The target is a coiled coil domain-containing protein from Gemmatimonadota.

Target sequence: MDWKAKFQDVLTDLERERDELRVRMHLAKAEARDELAKLDEKLDELRFRAGAARTEAKSAMGEIGEAAGRLADEIREGYDRVRKTL

Starting binder sequence: PSLRERYIERFKRRGEGFRELRRRVEAAIAAMPPSEDREQREALGREVFELAEEAVELAIRVARTIEDEHLTELMRIFLRILDKLEQLALILMS

Computed backbone of the complex, before any changes:
């Protein structure tokens, strides 16, 4: 009984850290999206000036943003498993 | 070694520490009398150590890929997460 109350208290602290991680990952993801938007603007300028094709716009930034989203989801899923077992 | 490399090595060592802690926790729980309480501790232990392993792996991935501007803040949050997971594991032995 006593260990369960302590476990719940520490789990609440872990939830707070997960929430902070989510906020910081979201901020990093938003900055990556800003850089991608700048690249899109440059591609639009090139398209206007030259009218050329351009398919490599799928950038490493999109991959980083997707990985960050999956990371947050993986932490949430792990947390949910612990809560279900409690 | 770079700051990134130092964080990656630190998380690898934390992972090793969790594997050692898992053996200690599982042994302590197994030594308890059979009960619903022991079964709960066993189930929670599996979840805690699985989450710890996932958190270490994710922290290393972030250390390798995140921009320098965000590195220190995210690594510090992951370390606090691992500290809390260790506390949860230690409680299961109490």
């Amino acid at each position: 009984m006593d260990w369960k109350a302590k476990f719940q208290d520490v789990l609440t602290d872990l939830e707070r850290e997960r929430d902070e991680l989510r906020v910081r990952m979201h901020l990093a993801k938003a900055e990556a999206r800003d850089e991608l938007a700048k690249l899109d603007e440059k591609l639009d300028e090139l398209r206007f000036r030259a009218g050329a094709a351009r398919t490599e716009a799928k950038s490493a930034m999109g991959e980083i943003g997707e990985a960050a989203g999956r990371l947050a989801d993986e932490i949430r899923e792990g947390y949910d498993r612990v809560r279900k077992t409690l | 070694p770079s700051l990134r490399e130092r964080y990656i090595e630190r998380f690898k060592r934390r992972g090793e520490g969790f594997r050692e802690l898992r053996r200690r926790v599982e042994a302590a729980i197994a030594a308890m009398p059979p009960s619903e309480d022991r079964e709960q501790r066993e189930a929670l232990g599996r979840e805690v150590f699985e989450l710890a392993e996932e958190a270490v792996e994710l922290a290393i991935r972030v250390a390798r890929t995140i921009e320098d501007e965000h590195l220190t803040e995210l690594m510090r949050i992951f370390l606090r997460i691992l500290d809390k997971l260790e506390q949860l594991a230690l409680i299961l032995m109490s």

Every structure and binding effect described here is inferred by computation, and none has been measured.

The first step applies R41H/L74I/F78Y to the starting binder, our current lead. Its Arg41, in helix 2, touches target Trp3; in helix 3, Leu74 meets target Arg24 and Met25, and Phe78 meets target Leu21. In a word, the predicted effect is neutral, so the lead stays. All three replacements keep those partners, and Ile74 also reaches target Leu21, suggesting some tolerance at these sites.

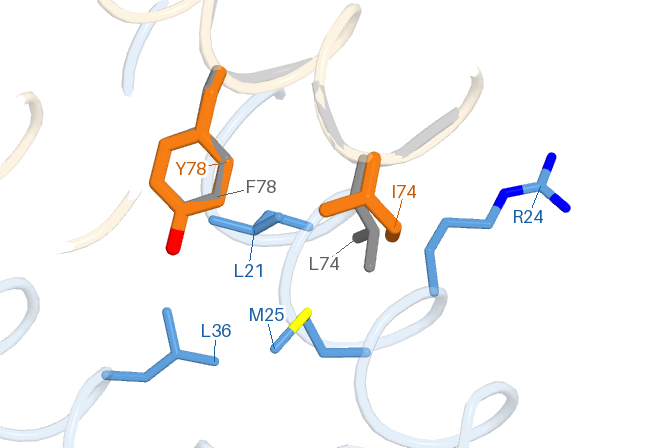
L74I/F78Y near target Leu21, Arg24 and Met25, with old side chains gray, new ones orange and target residues blue. In every panel, a dashed line is a polar contact in that particular model; the text goes by what most predictions agree on, which may be fewer bonds.

Next comes L58P/L88I/S94R. Binder Leu58 in helix 2 has no steady partner, Leu88 in helix 3 lies against target Phe7, Val10 and Leu11, and terminal Ser94 grazes target Trp3. Predicted recognition of the target is far poorer. No reliable complex emerges. Proline disrupts helices and isoleucine branches closer to the backbone than leucine, so either could contribute.

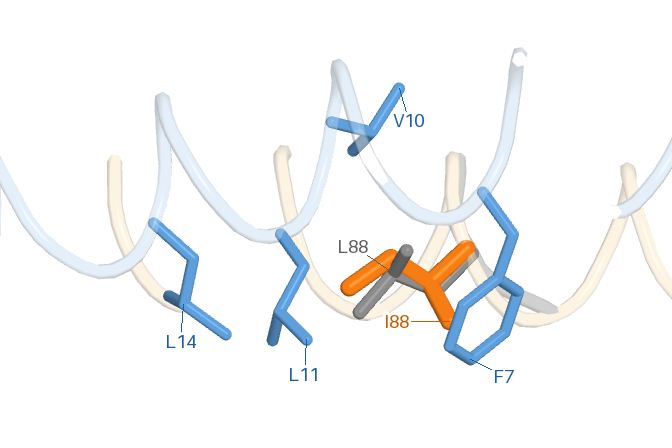
L88I laid onto the earlier pose, beside target Phe7, Val10, Leu11 and Leu14.

L88F changes only the binder leucine facing target Phe7, Val10 and Leu11. Against the current lead, the computed outcome is strongly negative for binding. The model cannot place the binder with confidence. Both residues are hydrophobic, so the site probably selects for size and shape too.

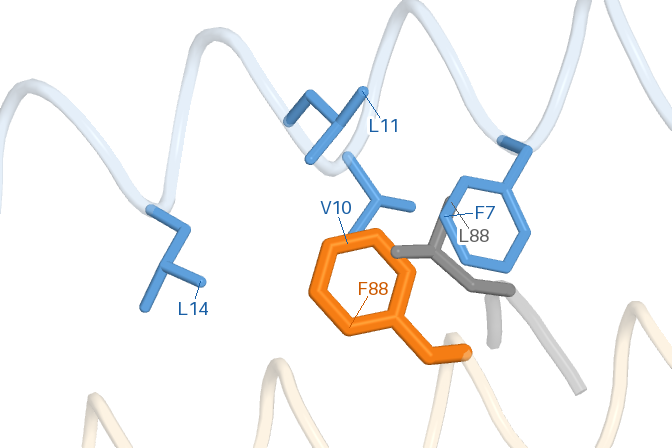
L88F with target Phe7, Val10, Leu11 and Leu14.

I81N replaces a helix 3 residue nestled among target Leu14, Glu17 and Leu21. The variant is predicted to be a much worse binder than the lead. The pose shifts: Asn81 meets target Ile75 and Tyr79, hydrogen bonding to the former's backbone, and binder Glu73 loses its salt bridge to target Arg24. A polar amide is probably ill suited to the original leucine-lined site.

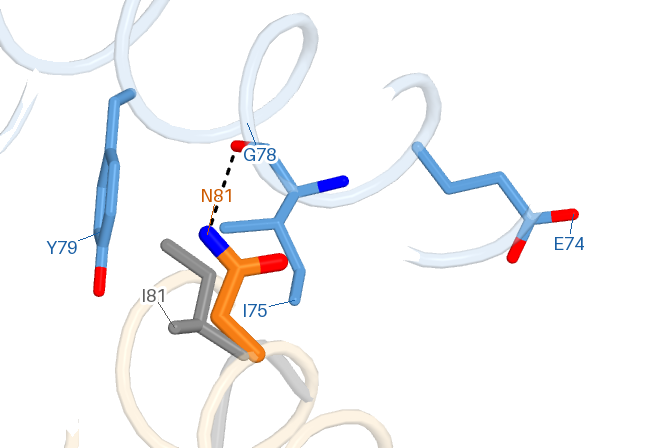
I81N with target Ile75 and Tyr79, the old binder laid onto the new pose.

In L51Y/L88Y/L92I, binder Leu51 of helix 2 starts out brushing target Leu14, Leu88 occupies its hydrophobic patch, and Leu92 of helix 3 touches target Trp3 and Phe7. The prediction, put briefly: far worse. In a shifted pose, Tyr51 reaches target Leu39, Lys42 and Leu43, Tyr88 adds Leu14 and a hydrogen bond to Leu11's backbone, and Ile92 loses Trp3. A ring at 88 is again suspect, though it has company.

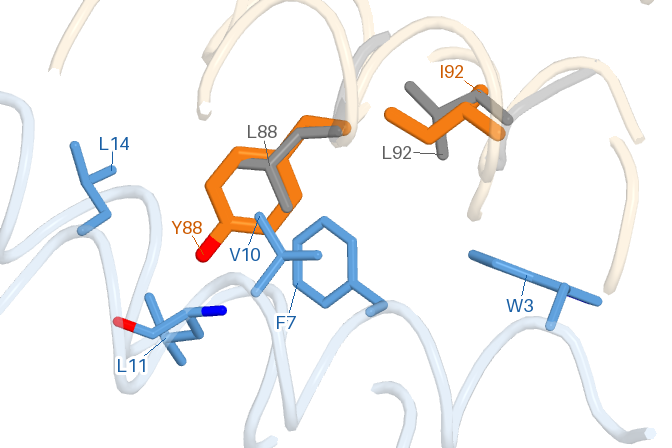
L88Y/L92I with target Trp3, Phe7, Val10, Leu11 and Leu14.

The next step is E20R/L51T/F78L. Binder Glu20, in helix 1, has no lasting target contact, Leu51 skims target Leu14, and Phe78 rests on target Leu21. Modelled recognition is better, and this becomes the current lead. The pose moves, bringing Thr51 against target Lys42 and Leu46, and binder Leu58 against target Lys38 and Leu39. Leu78 makes only light contact, and Arg20 still has no steady partner. Smaller side chains may let helix 2 settle against the target, but no single change can be credited.

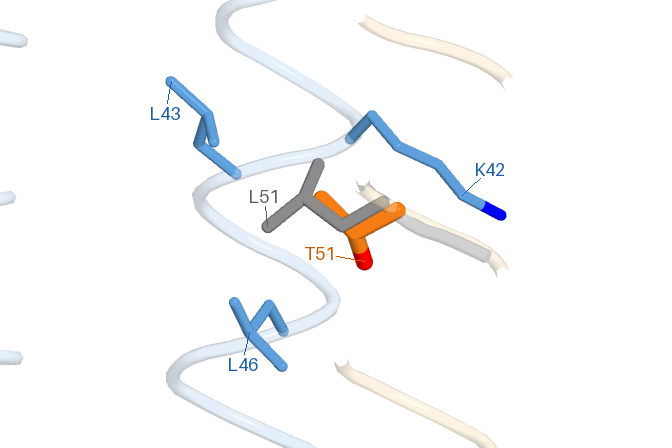
L51T with target Lys42, Leu43 and Leu46.

E67D/Q87L/L88Y starts from this lead. Binder Glu67, in a loop, hydrogen bonds to the backbone of target Lys29; Gln87 touches target Val10, and Leu88 retains its usual partners. The computed result is strongly negative for binding. Asp67 loses the hydrogen bond, Leu87 adds target Tyr79, and Tyr88 adds target Leu14 and Leu46. Helix 2 gives up several contacts, perhaps displaced by the ring.

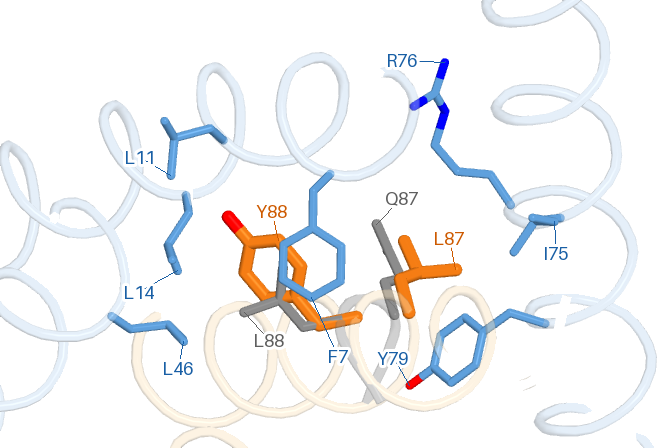
Q87L/L88Y with target Phe7, Leu11, Leu14, Leu46 and Tyr79.

E47V/E67A/H70Y alters binder Glu47 in helix 2, salt bridged to target Arg49; Glu67, bonded to target Lys29; and His70 in helix 3, bonded to the backbone of target Leu27. This variant is expected to bind much worse than the lead. Tyr70 keeps its hydrogen bond and adds target Ala28, but Val47 and Ala67 have no steady partners. Losing both glutamates' polar contacts is a plausible cause.

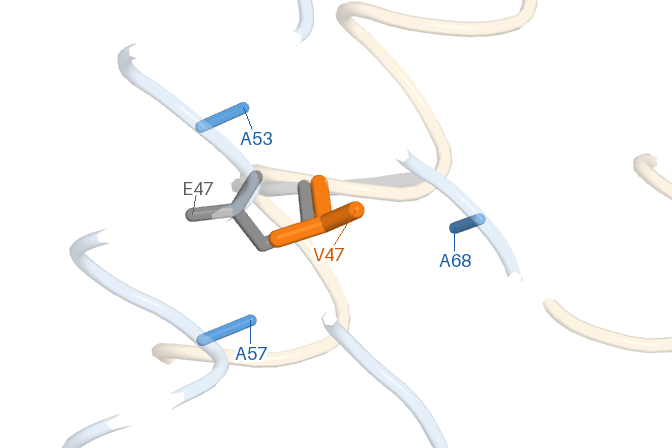
E47V with target Ala53, Ala57 and Ala68.

Now take Q40W/T51W/I77D. Binder Gln40, in helix 2, touches target Trp3 and Ala57 and hydrogen bonds to Lys4. Thr51 meets target Lys42 and Leu46, while Ile77, in helix 3, meets target Glu20, Leu21 and Arg24. The predicted verdict is far worse. No dependable pose appears. The tryptophans may crowd the interface, and aspartate would put negative charge beside target Leu21 and Glu20.

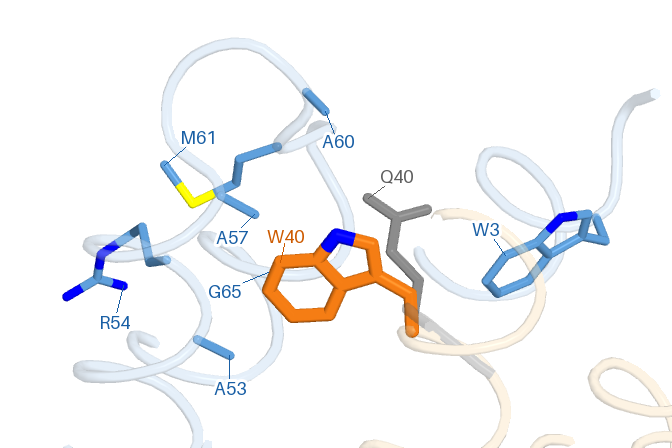
Q40W with target Trp3, Ala53 and Ala57.

L44Y/R80W/K84V involves binder Leu44, in helix 2 against target Trp3, Phe7 and Ala50, and two helix 3 residues: Arg80, salt bridged to target Glu17 and Glu20, and Lys84, salt bridged to target Asp13. Predicted recognition falls sharply. The binder's placement becomes uncertain, possibly because both positive charges facing this acidic stretch are gone, or because tyrosine is too bulky.

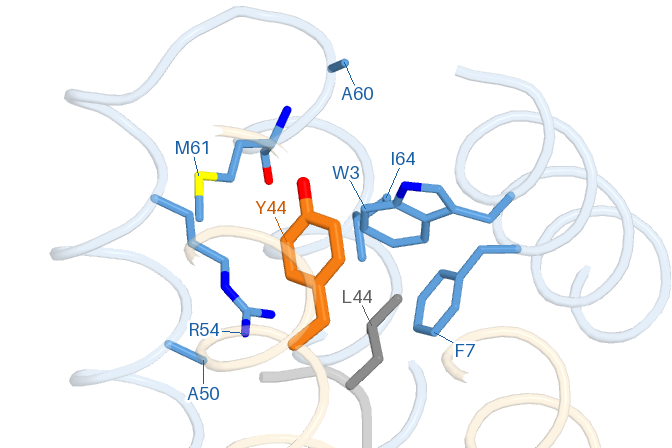
L44Y with target Trp3, Phe7 and Ala50.

E36H changes a helix 2 residue touching target Ala57. Compared with the lead, computed binding is about flat, and the change is not kept. His36 has no steady partner, so that contact appears dispensable.

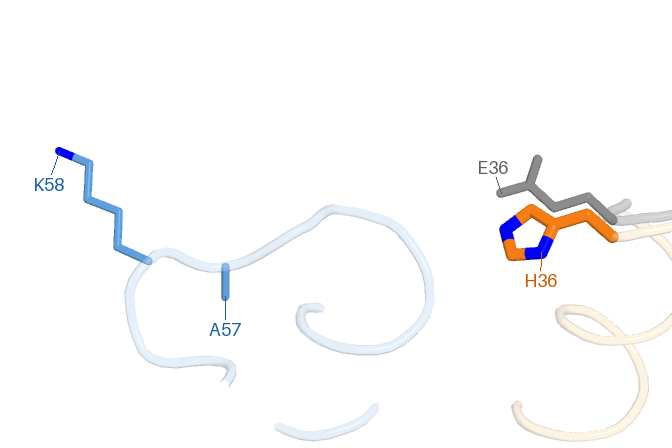
E36H with target Ala57 and Lys58.

L58A shortens a helix 2 side chain that now lies against target Glu35, Lys38 and Leu39. The variant is predicted to be a better binder and becomes the current lead. Ala58 touches target Glu35 and Leu36. Binder Glu47 gains a salt bridge to target Lys42, Leu44 reaches target Arg49, and Gln40 hydrogen bonds to the backbone of target Ala53, although some other contacts lapse. Alanine favors helices, and its small size probably lets this one seat more comfortably.

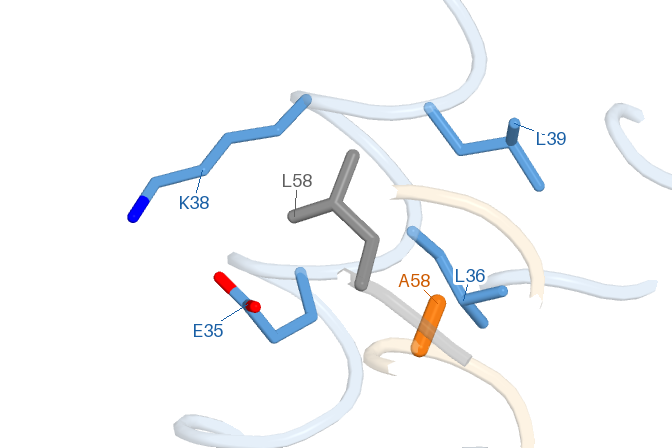
L58A with target Glu35, Leu36, Lys38 and Leu39.

E36R/L44D/T51L follows. In the new lead, binder Glu36 sits near the like-charged target Glu56, Leu44 touches target Trp3, Phe7, Arg49 and Ala50, and Thr51 touches target Lys42 and Leu43. In a word, the prediction is worse. Arg36 finds no partner, Leu51 adds target Leu46, and Asp44 loses target Trp3 and Arg49 while bonding to the backbone of Gly51. Placing a charge beside target Phe7 may be costly.

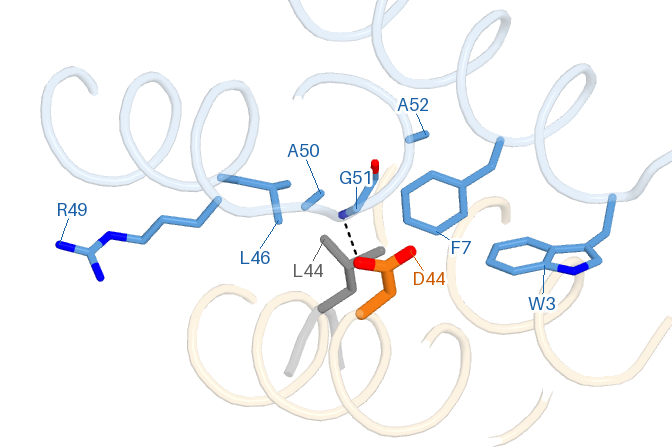
L44D with target Trp3, Phe7, Arg49, Ala50 and Gly51.

With R41Q/L44V/L78Y, the binder residues replaced are Arg41 on target Trp3, Leu44 at the same site as before, and Leu78 against target Leu21 and Leu36. Modelled recognition is far poorer. Gln41 keeps target Trp3, Val44 loses Ala50, and Tyr78 trades Leu36 for Met25. Tyrosine at 78 was tolerated in the first step, so the shorter valine is a suspect, though the pose has since changed.

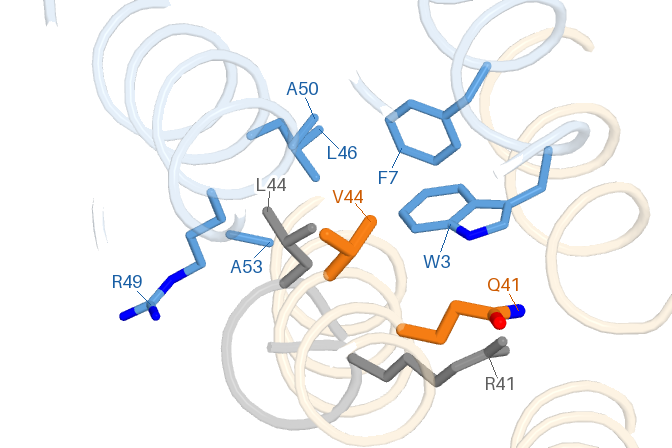
R41Q/L44V with target Trp3, Phe7, Arg49 and Ala50.

Q40N shortens the binder glutamine that hydrogen bonds to target Lys4 and the backbone of Ala53. The computed outcome is roughly flat for binding, leaving the lead in place. Asn40 loses those bonds and touches target Trp3 instead, which suggests they are not essential.

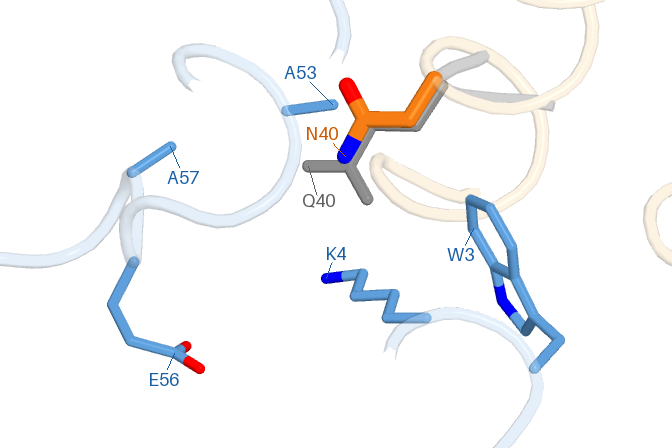
Q40N with target Trp3, Lys4 and Ala53.

L44Q/V62F/H70L changes binder Leu44, beside target Trp3 and Phe7; Val62, in helix 2 against target Leu36; and His70, against target Leu27. The variant is predicted to bind far worse than the lead. Gln44 keeps most partners and bonds to the backbone of target Arg49, Phe62 adds target Ala32 and Glu35, and Leu70 adds target Ala28. The contacts alone don't explain the drop, though polarity at 44 or bulk at 62 could.

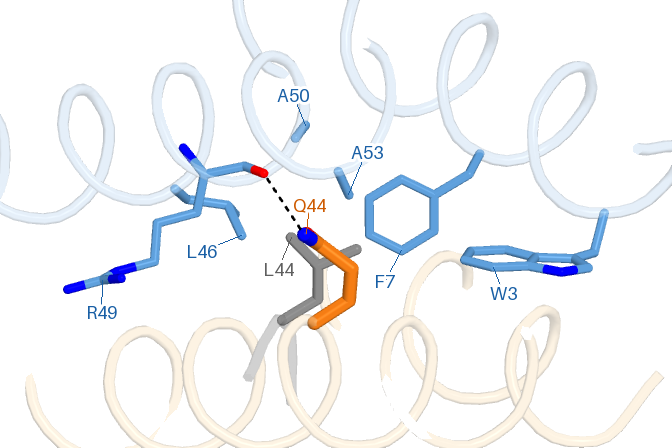
L44Q with target Trp3, Phe7, Arg49 and Ala50.

V62P/K84Y/L88W replaces binder Val62 on target Leu36, Lys84 paired with target Asp13, and Leu88 on target Phe7 and Val10. Summed up, predicted binding is far worse. Pro62 loses target Leu36, Tyr84 cannot form the salt bridge, and Trp88 stretches to target Leu46 and Ala50, while binder Val48 loses target Phe7 and Leu46. The large ring may displace its neighbor, and proline may distort helix 2.

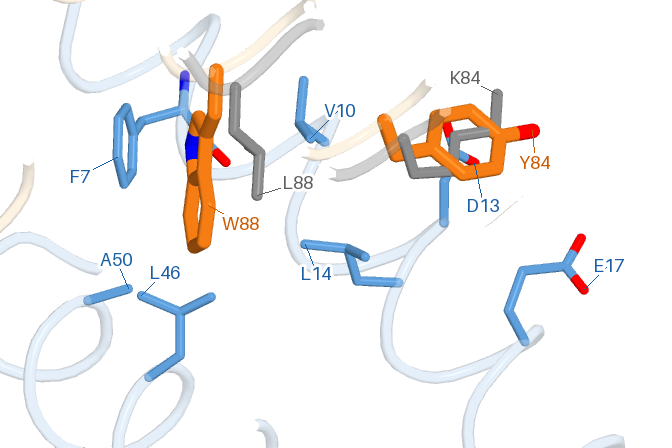
K84Y/L88W with target Phe7, Val10, Asp13, Leu14 and Leu46.

E50K reverses the charge of a helix 2 residue salt bridged to target Lys42. Predicted recognition is essentially intact, and the lead stays. Lys50 only skims target Lys42, and binder Glu47 also loses its bridge to that lysine. These pairings may be worth little because water competes for the charges.

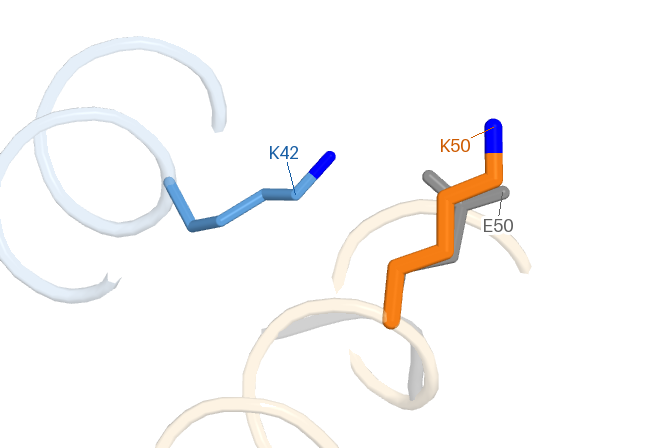
E50K with target Lys42.

The best design overall carries E20R/L51T/L58A/F78L. It is predicted to bind far better than the starting binder, with a confidently modelled interface.

Final binder sequence: PSLRERYIERFKRRGEGFRRLRRRVEAAIAAMPPSEDREQREALGREVFETAEEAVEAAIRVARTIEDEHLTELMRILLRILDKLEQLALILMS

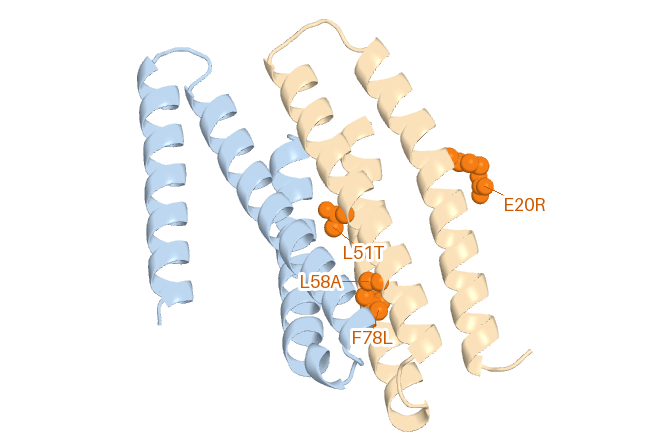
The final complex, with the target pale blue, the binder pale orange and side chains that differ from the start as orange spheres.

The predictions favor a binder whose helices 2 and 3 present medium-sized aliphatic side chains to the target's hydrophobic face. Binder Leu44, Val48, Leu88, Ile91 and Leu92 gather around target Trp3, Phe7 and Val10, while Ile77, Leu78 and Ile81 cover target Leu21 and its neighbors. The clearest evidence, from single changes, is for keeping Ile81 nonpolar and avoiding a ring at 88. Every replacement of Leu44 also accompanies weaker predicted binding, though none is tested alone.

Along binder helix 2, the models favor small residues: alanine at 58, facing target Glu35 and Leu36, and less certainly threonine at 51. Around the hydrophobic core, they support keeping binder Lys84, Arg80 and Glu47 opposite target Asp13, Glu17 and Arg49, although this evidence comes from combined changes. Binder positions 36, 40 and 50 tolerate modest substitutions. The predictions argue against helix prolines, polar groups in the core, and bulky rings that gain contacts of their own at their neighbors' expense.